Editing a nanobody against a SUKH-3 immunity protein

The binder, a nanobody, covers a patch of strands and loops on its target, the SUKH-3 immunity protein of a toxin-antitoxin system. On this surface, acidic side chains lie beside leucines, a valine and a tyrosine.

Target sequence: MNSELPAGWTIERVRALSGDPSAAQLSFSSDRLVVVEVAGQGDYEPLRPDVILAFHELCLVRDDGEWFMGQLDDDGSVICWASYGSDLAEAIRSL

Starting nanobody: QVQLVESGGGLVQAGGSLRLSCAASGRTSSISAMAWFRRAPGKEREFVAAIRWSSGTTYYTDSVKGRFTISRDHAKNTVSLQMNSLRPEDTAVYYCAAFIASGSPYDPYSSWGQGTRVTVSA

Each chain is numbered sequentially, not by an antibody scheme. The interfaces are computer models, and every effect on binding is predicted from them rather than measured.

1. We begin in the binder's CDR3 with Y106E. The tyrosine rests against target L26, A54 and L72, and its backbone hydrogen-bonds to target R32. Can you tell me if glutamate compromises binding? Prediction: yes, severely. The mutant finds no reliable pose, plausibly because a charge suits that nonpolar patch poorly. Y106 stays.

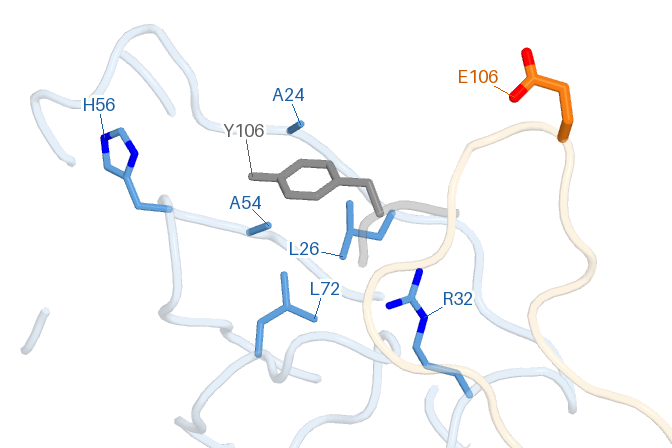
Y106E laid onto the earlier pose near target L26, A54 and L72, with the old side chain gray, the new one orange and target residues blue. These views use one predicted model apiece and draw its polar contacts as dashes; only those that persist from model to model count as bonds in the text.

2. F99K replaces a CDR3 phenylalanine lying against target D31, R32 and L33. Is binding preserved, improved or reduced? Prediction: greatly reduced. The model cannot place this mutant with confidence. Lysine probably cannot supply the ring's broad packing surface, even with an aspartate nearby. We keep F99.

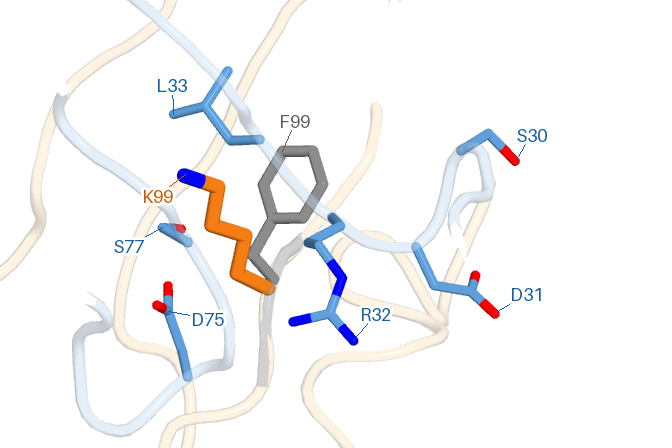
F99K laid onto the earlier pose, beside target D31, R32 and L33.

3. In CDR2, R52T replaces an arginine that forms salt bridges with target D73 and D75. Is this mutant worth synthesizing for tighter binding? Prediction: no, it probably binds far worse. No dependable pose emerges, presumably because short, neutral threonine cannot pair with those acids. R52 remains.

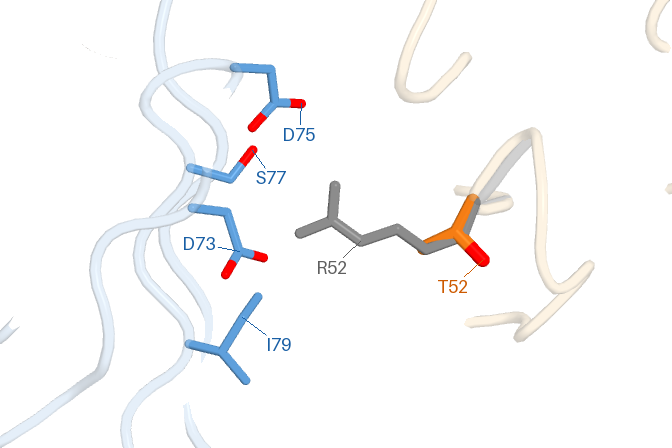
R52T laid onto the earlier pose, near target D73 and D75.

4. P105Q changes a CDR3 proline that touches target L72 and D74 and hydrogen-bonds through its backbone to target R32. How is binding affected? Prediction: negatively. The pose becomes uncertain, so we can only infer that proline's rigidity helps shape the loop. We drop the edit.

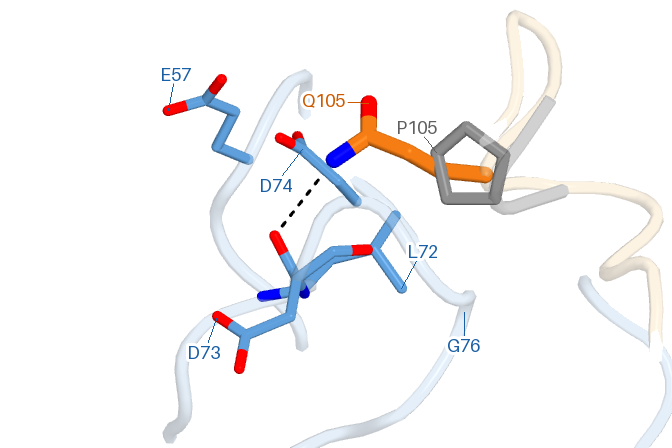
P105Q with target L72, D73 and D74.

5. F99Y adds a hydroxyl to the CDR3 ring beside target D31, R32 and L33. Would this mutant outcompete the best design so far, still our starting nanobody? Prediction: yes, plausibly it would. Y99 hydrogen-bonds to the backbone of target D31 and contacts target L33 and D75. Binder R45 gains a salt bridge to target D31, which binder W112 now touches while binder P108 and S110 let go. Keeping the ring while adding a polar tip probably explains the gain. We carry F99Y forward.

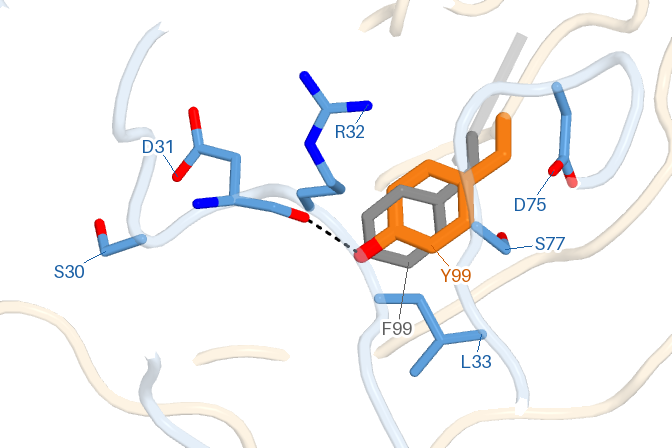
F99Y with target D31, L33 and D75.

6. On this new background comes Y106E again. The CDR3 tyrosine has its earlier contacts with target L26, R32, A54 and L72, plus a hydrogen bond to the backbone of target H56. How would you describe the impact on binding? Prediction: strongly negative, most likely. Glutamate holds on to target L26 and R32 but loses the rest, again suggesting that this patch needs a large, mostly nonpolar side chain. Tyrosine stays.

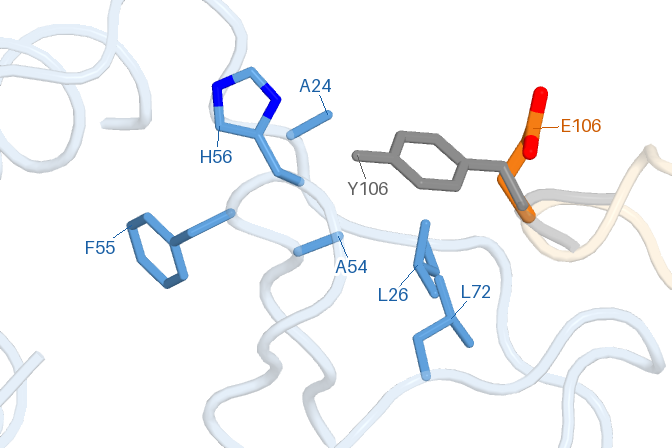
Y106E with target L26, A54, H56 and L72.

7. P108A removes a CDR3 proline that sits against target R32 and G76. Can you tell me if this compromises binding? Prediction: yes, badly. Alanine touches target D75 instead, and binder P105 and Y106 lose their backbone hydrogen bonds to target R32. The proline seems to hold its neighbours in position, and we keep it.

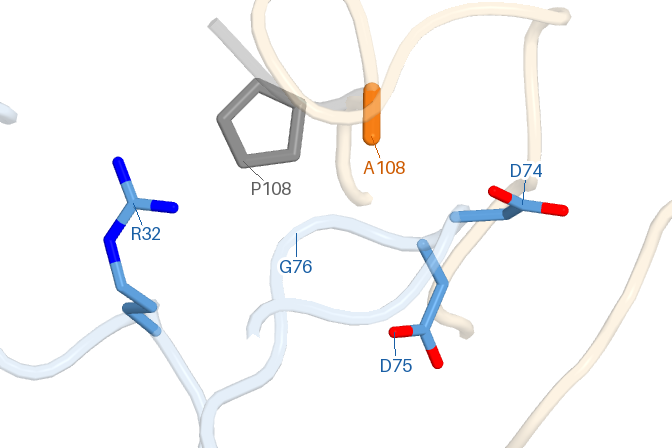
P108A with target R32, D75 and G76.

8. D107E lengthens an acidic CDR3 residue that has no lasting contact with the target. Is binding preserved, improved or reduced? Prediction: roughly preserved. Glutamate finds no regular partner either, so the target probably sees little difference. The best design so far is unchanged.

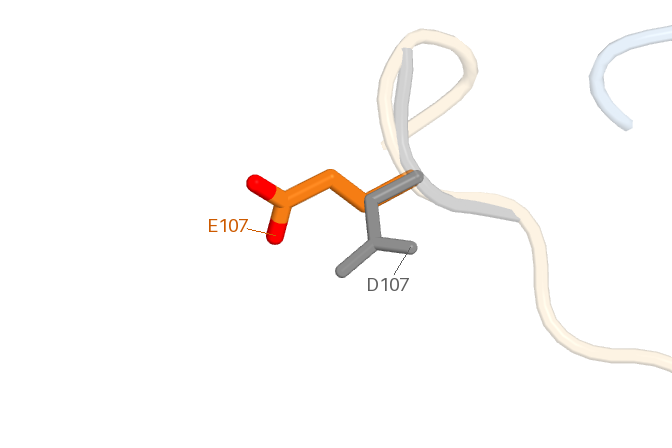
D107E, with no target residue close enough to draw.

9. A101Y puts a large ring where a CDR3 alanine only grazes target D74 and D75. Is it worth synthesizing for tighter binding? Prediction: no, it probably binds worse. Tyrosine does lean on those aspartates, but binder R45 and Y99 lose their bonds to target D31, and Y99 leaves target D75. Binder P108 and S110 return to target D31. The bulk may undo the arrangement that came with F99Y. A101 stays.

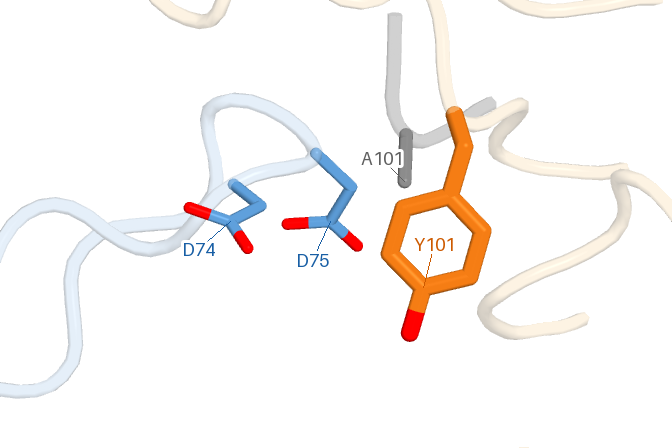
A101Y with target D74 and D75.

10. Over in CDR1, A33K replaces an alanine that scarcely reaches target D75. How is binding affected? Prediction: positively. Lysine forms salt bridges with target D73 and D75, hydrogen-bonds to target S77 and lies along target L33. Binder R52 gives up target D75, binder A50 and Y59 leave target L33, and Y59 picks up target I79. A long, positive side chain appears well matched to this acidic spot. We carry A33K forward.

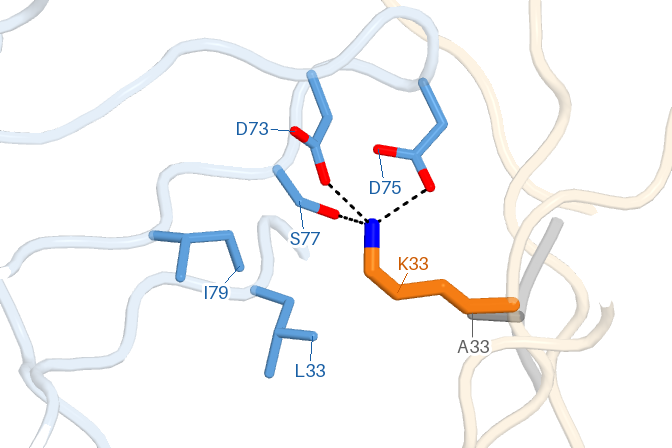
A33K with target L33, D73, D75 and S77.

11. S110L changes a CDR3 serine that by now makes no consistent target contact. Would this mutant outcompete the best design so far? Prediction: yes, plausibly it would. Leucine settles against target D31, and binder Y59 regains target L33. Binder E44 loses a salt bridge to target R48, and binder F47 leaves target P46, but the added packing seems to outweigh that. S110L joins the design.

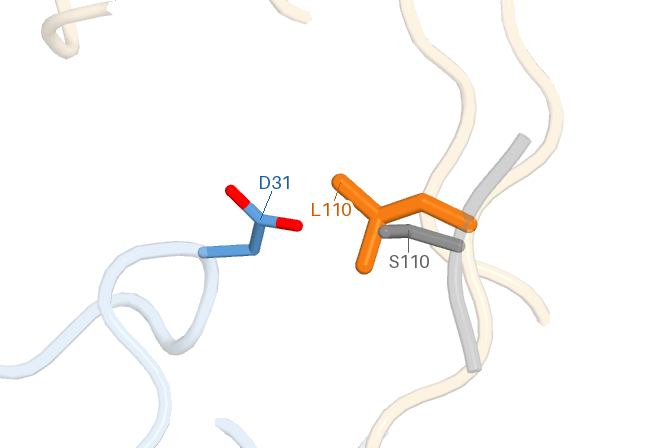
S110L with target D31.

12. A101H returns to the CDR3 alanine at the edge of target D74 and D75. How would you describe the impact on binding? Prediction: negligible, most likely. Histidine touches and hydrogen-bonds to target D74, while binder L110 slips off target D31. As with tyrosine, a local gain comes with a loss elsewhere, and here they may cancel. We keep alanine.

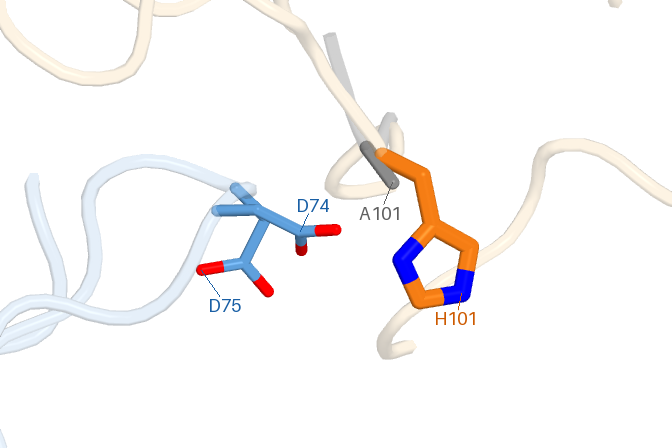
A101H with target D74 and D75.

13. K33V swaps out the CDR1 lysine that engages target L33, D73, D75 and S77. Can you tell me if valine compromises binding? Prediction: yes, it does. Valine retains only target L33. Binder R52 takes up target D75 and S77 and binder F47 regains target P46, but binder L110 loses target D31. Lysine's advantage over both alanine and valine probably lies in its charge and reach. K33 remains.

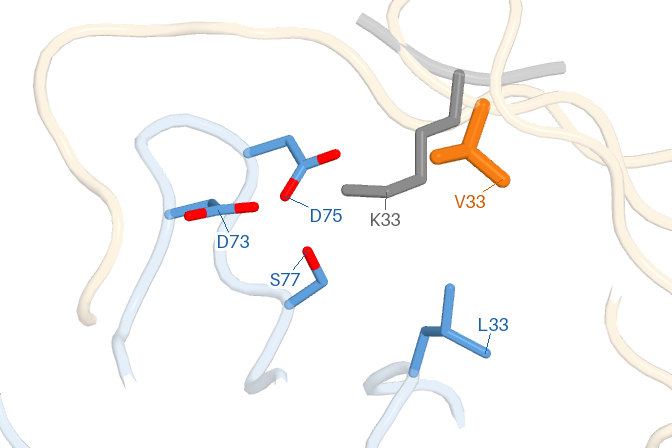
K33V with target L33, D73, D75 and S77.

14. L110A trims the CDR3 leucine resting on target D31. Is binding preserved, improved or reduced? Prediction: reduced. Alanine still touches that aspartate and adds a backbone hydrogen bond to it, but binder R45 loses its salt bridge there. Binder K33 and T57 also leave target L33 and Y44, respectively, and new packing by binder F47, K65 and Y99 apparently cannot compensate. Leucine now outperforms both serine and alanine, suggesting that size helps. L110 stays.

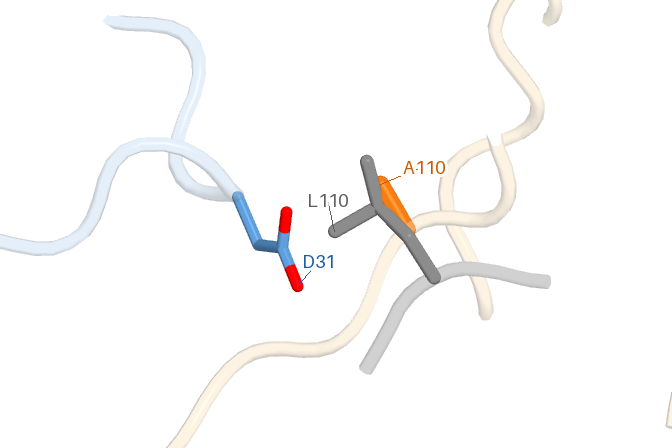
L110A with target D31.

15. S102D adds a charge in CDR3, where the serine's backbone hydrogen-bonds to the backbone of target D74. Is it worth synthesizing for tighter binding? Prediction: probably not, since binding looks unchanged. The new aspartate makes no stable contact, while binder A101 settles against target D74, perhaps offsetting the lost bond. We keep serine.

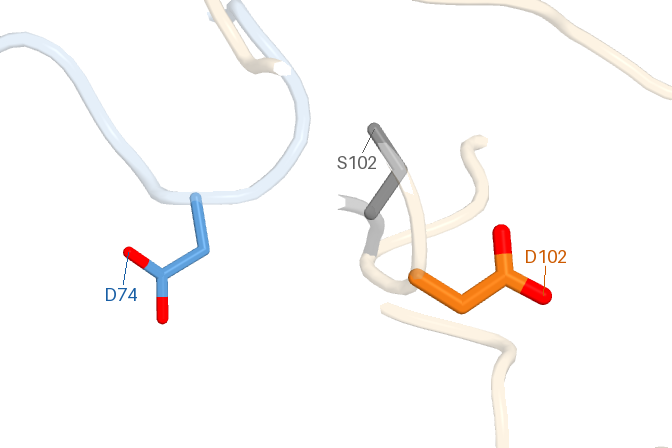
S102D with target D74.

16. Y99W enlarges the CDR3 ring that hydrogen-bonds to the backbone of target D31 and contacts target L33 and D75. How is binding affected? Prediction: very negatively. Tryptophan keeps those contacts, so they do not explain the drop. Elsewhere, binder R45 loses target D31, binder T57 loses target Y44, and binder S102 loses target D74. The larger ring may shift how the nanobody sits. Y99 stays.

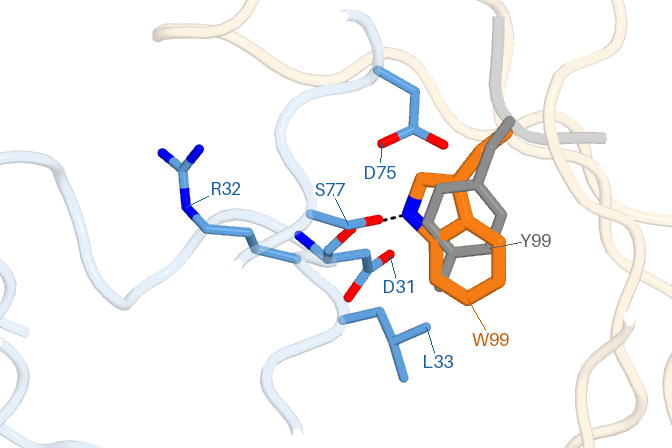
Y99W with target D31, L33 and D75.

The best design overall combines F99Y, A33K and S110L. Its interface is modelled with confidence, and it is predicted to bind far better than the starting nanobody.

Final sequence: QVQLVESGGGLVQAGGSLRLSCAASGRTSSISKMAWFRRAPGKEREFVAAIRWSSGTTYYTDSVKGRFTISRDHAKNTVSLQMNSLRPEDTAVYYCAAYIASGSPYDPYLSWGQGTRVTVSA

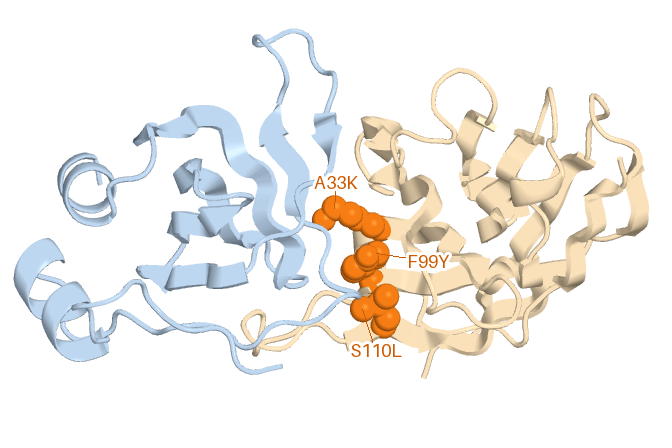
The whole final complex, with the target pale blue, the binder pale orange and the side chains changed by A33K, F99Y and S110L as orange spheres.

So what does this target want from a binder? The predictions favor long, positive side chains at binder positions 33 and 52, facing target D73 and D75. They favor tyrosine at binder 106, against target L26, A54 and L72, and prolines at binder 105 and 108, probably to hold the CDR3 backbone against target R32. Around target D31, they favor tyrosine at binder 99 and leucine's bulk at binder 110, with the salt bridge from framework R45 intact.

The predictions argue against glutamate at binder 106, lysine or tryptophan at 99, tyrosine at 101, replacing either proline, and short side chains at 33, 52 or 110. They are indifferent to A101H, S102D and D107E. Above all, they favor weighing each new contact against what it displaces elsewhere.